The target was the Activator of Hsp90 ATPase homolog 1-like protein from Chryseobacterium taklimakanense, possibly a single domain of it. Its modelled site spanned strands and neighbouring helices and loops, with a mix of aromatic, polar and acidic side chains.

Target sequence: MPLLNFETEINATREKVWDTLWQEESFKAWAPTLNCSYYEGNFQQDSKIYFFGEDRNGMYSFVEKNIPEKEMKFQHLGWINDGEESPQDWENSWETYLLEESSNGTQLKIEVNALDEFADFFSSNYPNMIQKVKELAES

The binder was a nanobody (VHH), starting from this sequence: QWQLVESGGGLVQAGGSLRLSCTASGFTSRNYIMGWYRQTAGNEREWVAFISPRGNPNYADSVKGRFTISRDNAKNTVYLQMNSLKPEDTAVYYCAAQDIYTFKRSWGQGTPVTVSS

Folding the sequences together gives this model.
Amino acid sequence: MPLLNFETEINATREKVWDTLWQEESFKAWAPTLNCSYYEGNFQQDSKIYFFGEDRNGMYSFVEKNIPEKEMKFQHLGWINDGEESPQDWENSWETYLLEESSNGTQLKIEVNALDEFADFFSSNYPNMIQKVKELAES
Amino acid sequence: QWQLVESGGGLVQAGGSLRLSCTASGFTSRNYIMGWYRQTAGNEREWVAFISPRGNPNYADSVKGRFTISRDNAKNTVYLQMNSLKPEDTAVYYCAAQDIYTFKRSWGQGTPVTVSS
């Protein structure tokens, strides 16, 4: 499992970056960079969160950590299609979004412990996604 | 066009074997988890087995030890070897492909399997 890292400095507060990431309207603005259109759930720690593409097709995760303005961590669990969960044996597949204060705003770091079959997806798409998040947070 | 074509279904006695195959066209095989669902009348489709692009299989508890899934990426084909068949395995078996990038899932037309007691 490769450990992948993506990061950028954003000229905005941690609060603004956090809201850009997880509030519904801004999520819908950046998530299409990952072919994701919406989520269902509230990101409560120790709950499931569902991420959907165009239809009722997506993936679901466990919210392992939600420390407001500091860290959001997901443990990836499986597929969801038309309301039906298909749990996968995705041992230790996780990603975390880390916010730190910097001299010029916020440092956003995304760490991904990736299954081999998803590594190209992350490497190909997350640079564009993190740039889109930066643009939205700075506007 | 993205299409999945199943074959290999039929009638077999309990304890027998069948091998299903599913060939995909119009896609790149490295982006898809492929596998099988089955459906009996009046019930929802039940997941049976998936195999990842790298060849990692996963099975429903009801078929573990009796069914084996494999894939040939050069032929864009997935196989389900069904051994020790039981009457409760009677269903229409659907090939499925799950895009790991977009989450979209496509279905074949289904191939009937009947296991007589």

All structures and outcomes came from comparing computed models, and none was measured. Numbering runs sequentially along each chain and follows no antibody scheme. Each variant was made from the running best, initially the starting design, which had no reliable predicted placement on the target.

## Variant 1: Y101->M

Binder Y101 in CDR3 became a flexible, nonaromatic methionine. With the starting pose uncertain, the tyrosine had no assignable partners. Predicted binding went down against the running best, and the substitution was dropped. The variant could not be placed reliably either, so contacts did not explain the decline.

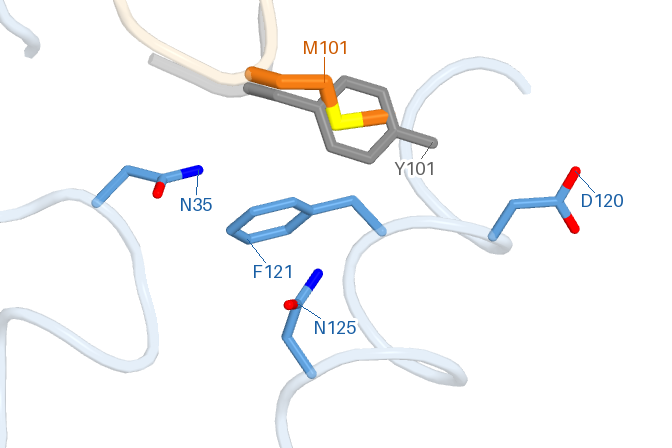
Y101->M near target N35, D120, F121 and N125, with the old side chain in gray, the new one in orange and target residues in blue. In every panel, a dashed line is a polar contact in that particular model; some don't hold up in repeat predictions, and the text doesn't count them.

## Variant 2: Y101->V

The same binder tyrosine, its partners still unknown, became a small, branched valine. As a result, predicted affinity toward the target fell, and the starting design stayed. The pose remained unresolved. Methionine and valine both lack the ring and hydroxyl of tyrosine, which suggested that hydrophobicity alone was not enough here.

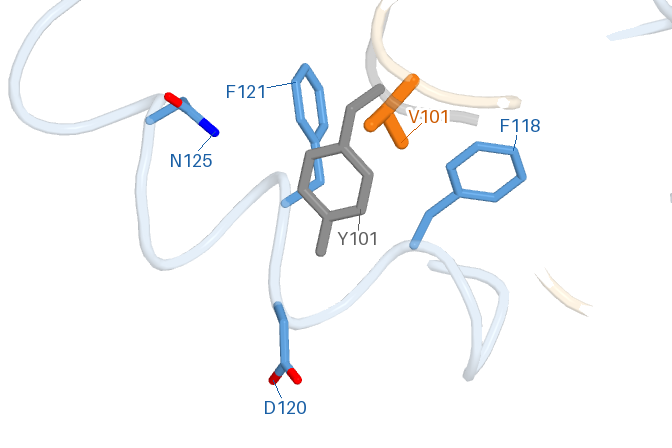
Y101->V with target F118, D120, F121 and N125.

## Variant 3: R54->N and Q98->F

This pair removed a positive charge from the binder's CDR2 and exchanged an amide for an aromatic ring in CDR3. Neither original residue had dependable contacts. Following the substitutions, the complex was predicted to be less stable, and neither was kept. No trustworthy pose emerged, and the loss could not be divided between them.

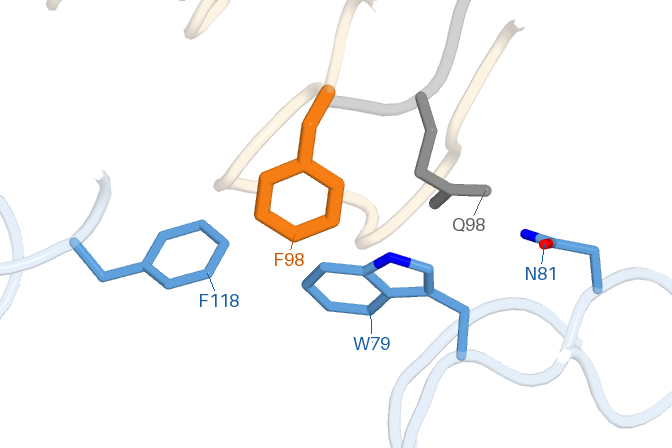
Q98->F with target W79, N81 and F118.

## Variant 4: F103->L

Binder F103 in CDR3, also without defined partners, became leucine. The computed verdict was detrimental, leaving the starting design as the running best. Placement was again uncertain. Since leucine is also hydrophobic, the size or flat face of the phenylalanine ring may have been what mattered.

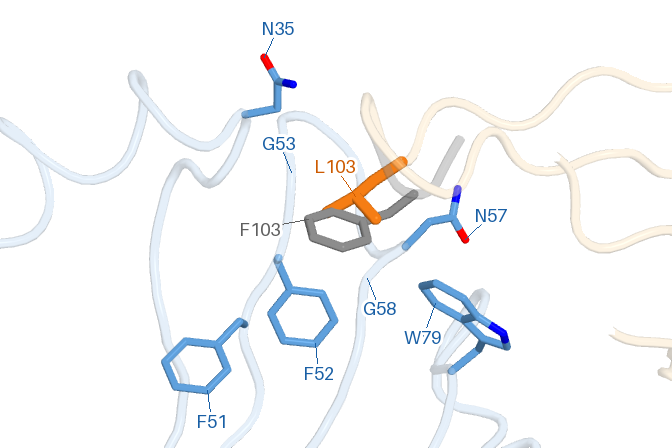
F103->L among target N35, F52, G53, N57, G58 and W79.

## Variant 5: N56->I

Binder N56, a polar CDR2 residue with no established contacts, became isoleucine. Predicted binding went up sharply, and this variant became the running best.

The nanobody now took a well-defined pose, with I56 resting against target loop residues Q88 and D89. Although both are polar, their carbon atoms offer some surface to a nonpolar neighbour. Isoleucine may have used that surface, or its branched side chain may have restricted CDR2 to a useful shape. Without a reliable earlier pose, these explanations could not be separated.

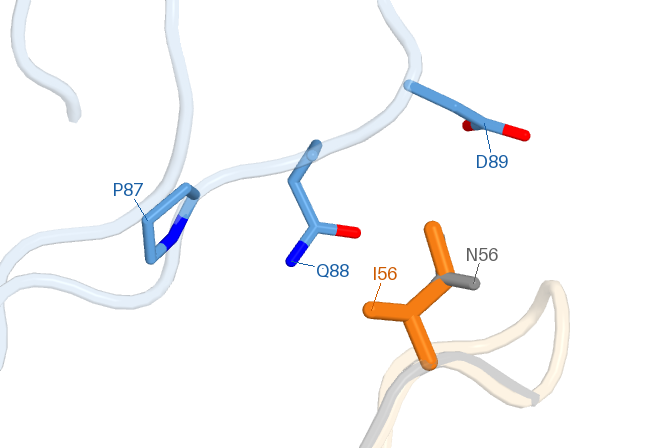
N56->I with target P87, Q88 and D89, the old binder overlaid on the new pose.

## Variant 6: R54->N and N58->L

Both substitutions lay in the binder's CDR2, where R54 formed salt bridges with target D89 and E117, and N58 lay against target S86. As a result of the pair, much of the predicted affinity was lost, and both were discarded.

The variant no longer had a dependable pose. Removing a positive charge from beside acidic target residues was a plausible cause, consistent with variant 3, but R54->N was never tested alone and the leucine may have contributed.

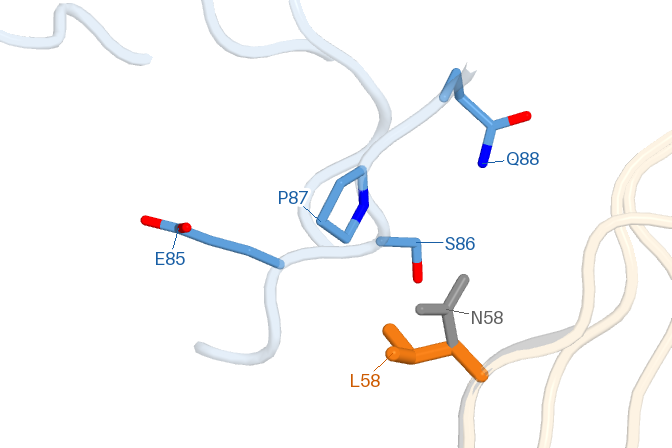
N58->L with target E85, S86, P87 and Q88, the variant overlaid on the earlier design's pose.

## Variant 7: Q98->Y and T102->Y

Two tyrosines entered the binder's CDR3. Q98 had touched target N57 and hydrogen-bonded to target N81, while T102 had sat against target N35. Following these substitutions, the modelled complex was far less stable, and the running best was unchanged.

The binder could not be positioned with confidence. Large rings may have crowded a region that accommodated smaller polar side chains, although neither substitution could be blamed individually.

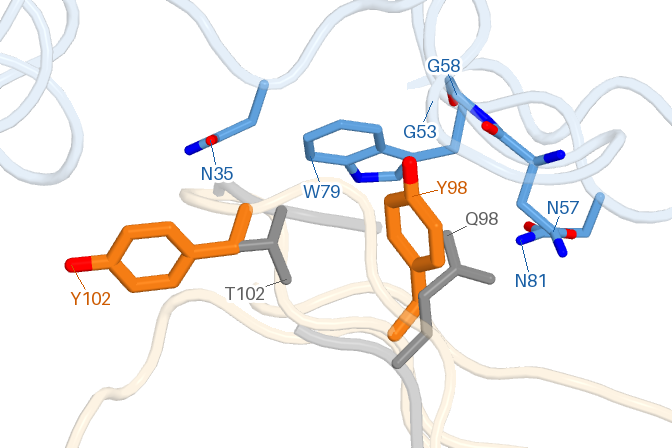
Q98->Y and T102->Y with target N35, G53, N57, G58, W79 and N81.

## Variant 8: N58->K

Binder N58, the CDR2 residue touching target S86, became a longer, positively charged lysine. The prediction judged this detrimental, so asparagine stayed.

K58 formed a salt bridge with target E117, but in a different binding pose. The new charge pair apparently did not compensate for giving up the earlier arrangement. An attractive local contact need not improve the interface as a whole.

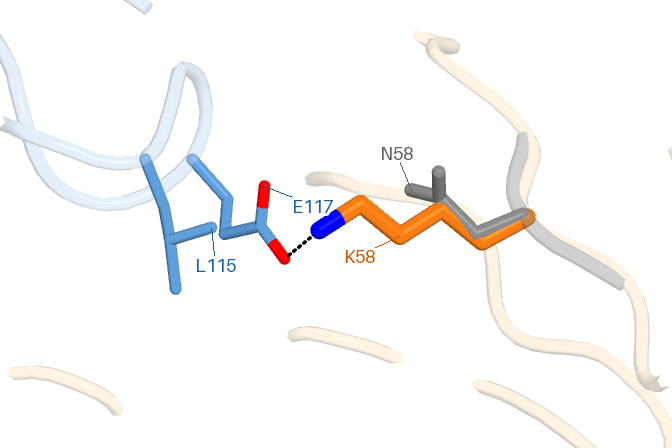
N58->K with target L115 and E117, the old binder overlaid on the new pose.

## Variant 9: F50->H

Binder F50 in CDR2, which leaned on target N81, became the smaller, more polar histidine. Predicted binding was down relative to the running best, and phenylalanine was retained.

H50 hydrogen-bonded to target Q88 in a shifted pose. Binder Q98, F103 and R105 gained contacts with target W79, N81 and S86, respectively. Meanwhile, binder Y37 and S52 lost hydrogen bonds to target D82 and Q88, and binder W47 left target E84. The nonpolar ring probably supported a better overall fit.

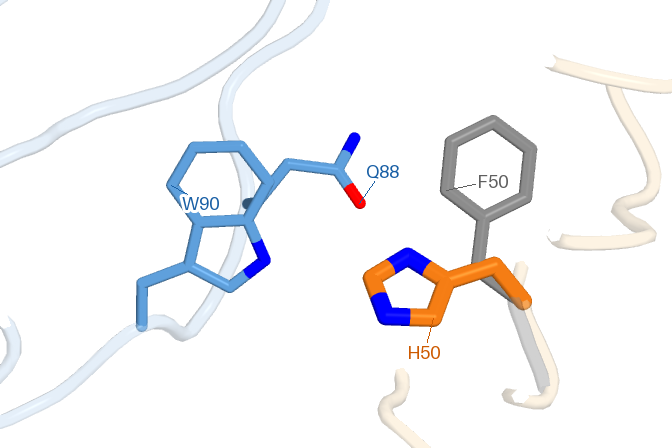
F50->H with target Q88 and W90, the old binder overlaid on the new pose.

## Variant 10: I56->M and F103->Q

Binder I56 in CDR2 had contacted target Q88 and D89, while F103 in CDR3 covered target N57, G58, M59 and W79. With methionine and glutamine in their places, predicted affinity dropped steeply, and neither was carried forward.

No reliable pose remained. Glycine leaves a strand's backbone exposed, and together with methionine and tryptophan it offers a surface suited to a flat hydrophobic ring. Glutamine was probably a poor match for it, but losing the beneficial isoleucine could also have explained the result.

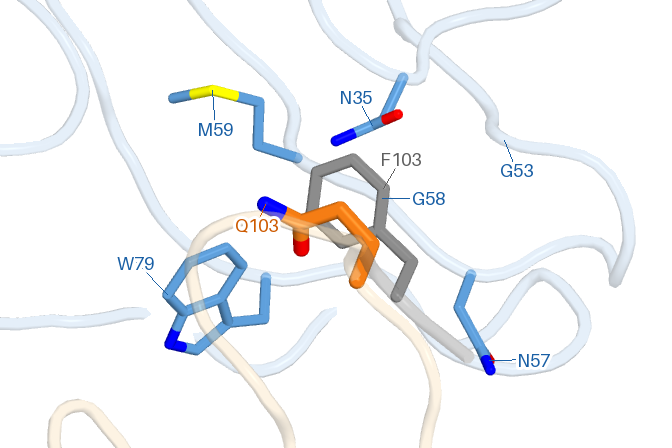
F103->Q with target N35, G53, N57, G58, M59 and W79.

## Variant 11: N58->H

Binder N58, still against target S86, became histidine, which also forms hydrogen bonds but is bulkier. Following the substitution, the complex was expected to be less stable, and the variant was set aside.

H58 hydrogen-bonded to target E117 as the pose shifted. Binder Y37, W47 and F50 found new packing on target S86, D89 and Q88, while binder I33, Y37 and W47 lost contacts with target W79, D82 and E84. As with lysine, reaching E117 from this position seemed to cost more than it returned.

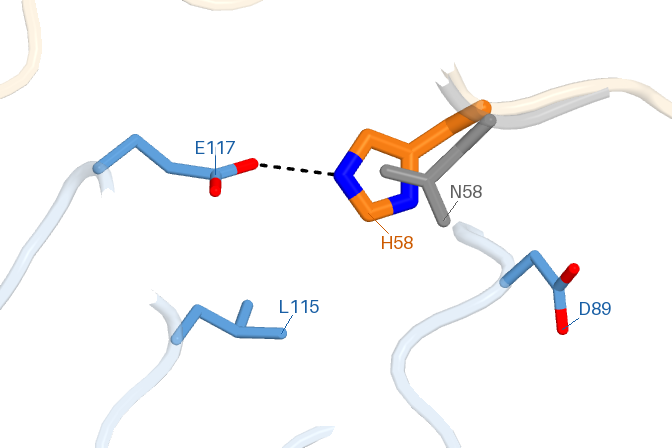
N58->H with target D89, L115 and E117, the old binder overlaid on the new pose.

## Variant 12: R54->K and R105->S

Binder R54 in CDR2 had formed salt bridges with target D89 and E117. Binder R105 in CDR3 had hydrogen-bonded to target N57 and paired with target D82. The computed verdict on replacing both was beneficial, and the variant became the running best, with I56 retained.

In a shifted pose, K54 lay against target E117 and made a backbone hydrogen bond to it, while S105 hydrogen-bonded to target N57 and N81. Binder framework residue Y37 exchanged target D82 for N81 and E84, and binder W47 and F50 lost their packing on target E84 and N81. The gain may have come from this reseating, though the variant alone could not show which substitution helped.

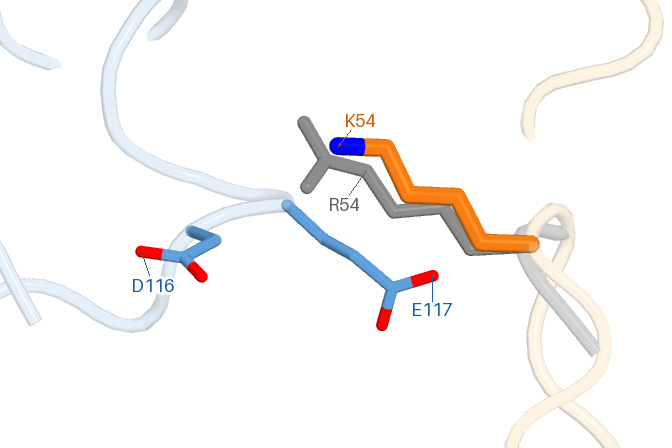
R54->K with target D116 and E117, the old binder overlaid on the new pose.

## Variant 13: N58->K alongside K54 and S105

Lysine was tried at binder position 58 in the new background. Here N58 packed against target Q88 and hydrogen-bonded both to it and to the backbone of target D89. Predicted binding fell far below that of the running best, and the substitution was rejected.

The variant had no credible placement. A short amide can both donate and accept hydrogen bonds, whereas lysine's side chain only donates, and at a longer reach. It probably could not reproduce the close fit to this target loop.

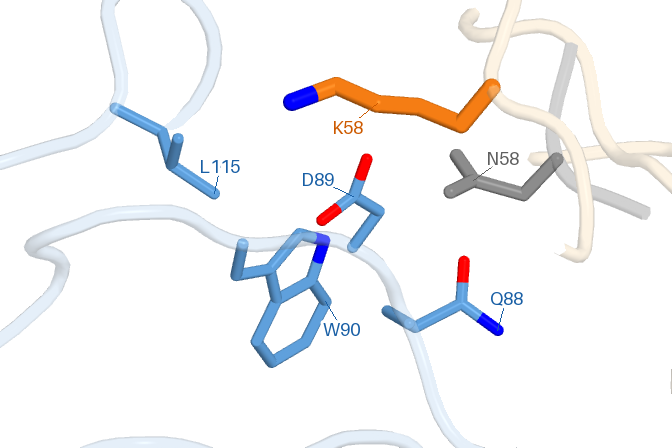
N58->K with target Q88, D89, W90 and L115.

## Variant 14: S105->R

Binder S105 in CDR3, hydrogen-bonded to target N57 and N81, was returned to arginine. As a result, predicted affinity was gained, and this became the running best, carrying K54 and I56.

R105 both hydrogen-bonded to target N81 and packed against it, plausibly because of its greater length. Binder W47, Q98 and F103 gained contacts with target E84, N81 and F52, respectively, while binder Y37 lost those with target N81 and E84. This design differed from variant 5 only by R54->K and ranked above it, so the lysine was favorable by itself and the serine had not been needed.

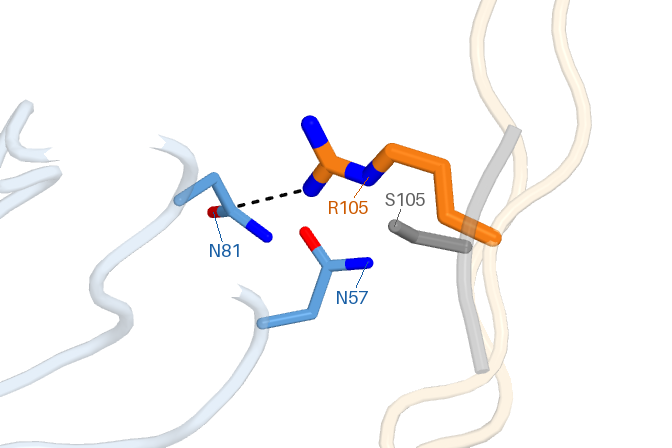
S105->R with target N57 and N81.

## Variant 15: I100->Y

Binder I100 in CDR3, nestled against target W79, E117 and F118, became tyrosine. Following the substitution, the predicted complex was much less stable, and isoleucine was kept.

The pose became uncertain. Aromatic neighbours do not guarantee room for another ring: tyrosine was probably too large for the space between the target's strand and helix, or placed its hydroxyl in an unsuitable setting.

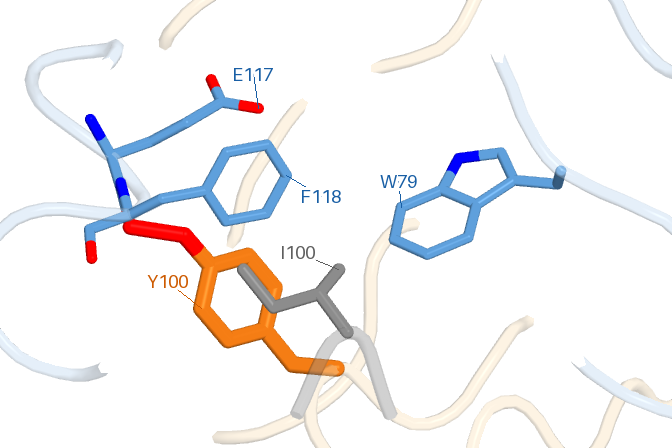
I100->Y with target W79, E117 and F118.

## Variant 16: N58->K alongside K54 and R105

With arginine restored at 105, binder N58 again became lysine. The asparagine had kept its contacts with target Q88 and the backbone of D89. The modelled verdict was strongly detrimental, and the running best stood.

K58 only grazed target D89 and W90. As the pose shifted, binder Q98, F103 and K104 gained contacts, but binder I33 lost target W79 and binder W47 lost target E84 and S86. Lysine had now fared worse in three backgrounds, suggesting that a compact polar fit mattered more here than complementary charge.

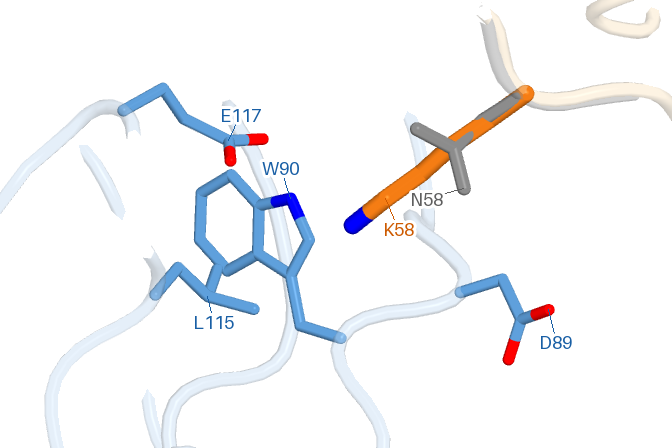
N58->K with target D89, W90, L115 and E117, the old binder overlaid on the new pose.

## Variant 17: R105->Y

Binder R105 in CDR3, which lay against target N81 and hydrogen-bonded to it, became tyrosine. Predicted binding went down by a wide margin, and arginine stayed.

Y105 packed against target N57 and N81 without that hydrogen bond. Binder Y37 gained a hydrogen bond to target S86 and binder R45 a salt bridge with target D82, but binder Y101 lost contact with target F118. Serine and arginine had both bonded to N81, so the rigid ring may have sacrificed a useful polar contact while disturbing CDR3 packing.

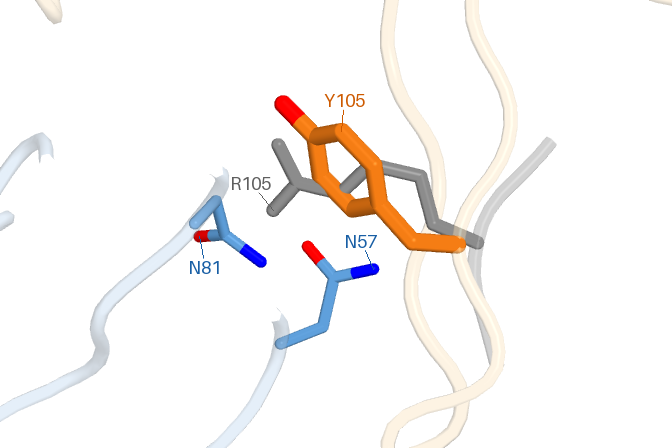
R105->Y with target N57 and N81.

## The best design and what the target favored

Variant 14 was best overall and was predicted to bind far better than the start, from which it differed only by R54->K and N56->I.

Final sequence: QWQLVESGGGLVQAGGSLRLSCTASGFTSRNYIMGWYRQTAGNEREWVAFISPKGIPNYADSVKGRFTISRDNAKNTVYLQMNSLKPEDTAVYYCAAQDIYTFKRSWGQGTPVTVSS

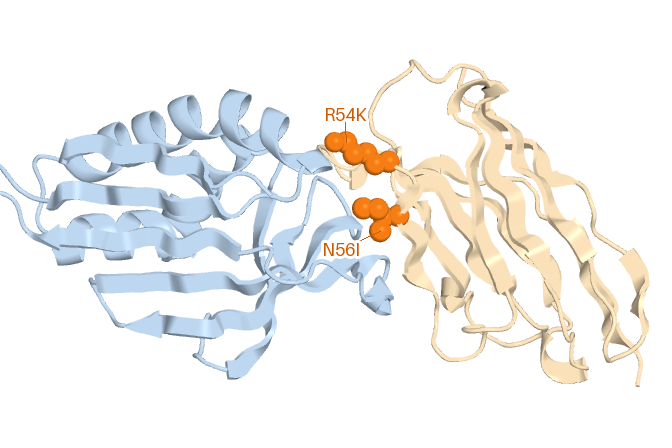
The whole final complex, with the target in pale blue, the binder in pale orange and the side chains changed from the start, K54 and I56, as orange spheres.

The final interface was confidently modelled, and the predictions favored a closely fitted hydrophobic core. In the binder's CDR3, this meant a branched aliphatic I100 against target W79, E117 and F118, an aromatic Y101 against target F118 and F121, and a flat F103 across target F52, G53, N57, G58, M59 and W79. Binder F50, also against target W79, did better than histidine. Binder I33 on target W79 and framework W47 on target E84, S86 and P87 extended the interface but were never varied.

Around that core, the predictions favored specific polar side chains on the binder: a short amide at 58 for target Q88 and D89, lysine over arginine at 54 beside target E117, and glutamine at 98 and arginine at 105 for target N81. Binder S52, left untested, also hydrogen-bonded to target E117. Isoleucine was strongly preferred to asparagine at 56, although it was not among the final contacts and may have acted through loop shape.

The predictions argued against lysine or histidine at binder position 58, tyrosine at 100 or 105, and removing the rings at 101 or 103. Despite the site's acidic residues, they favored preserving the hydrophobic fit and its surrounding hydrogen bonds over adding salt bridges.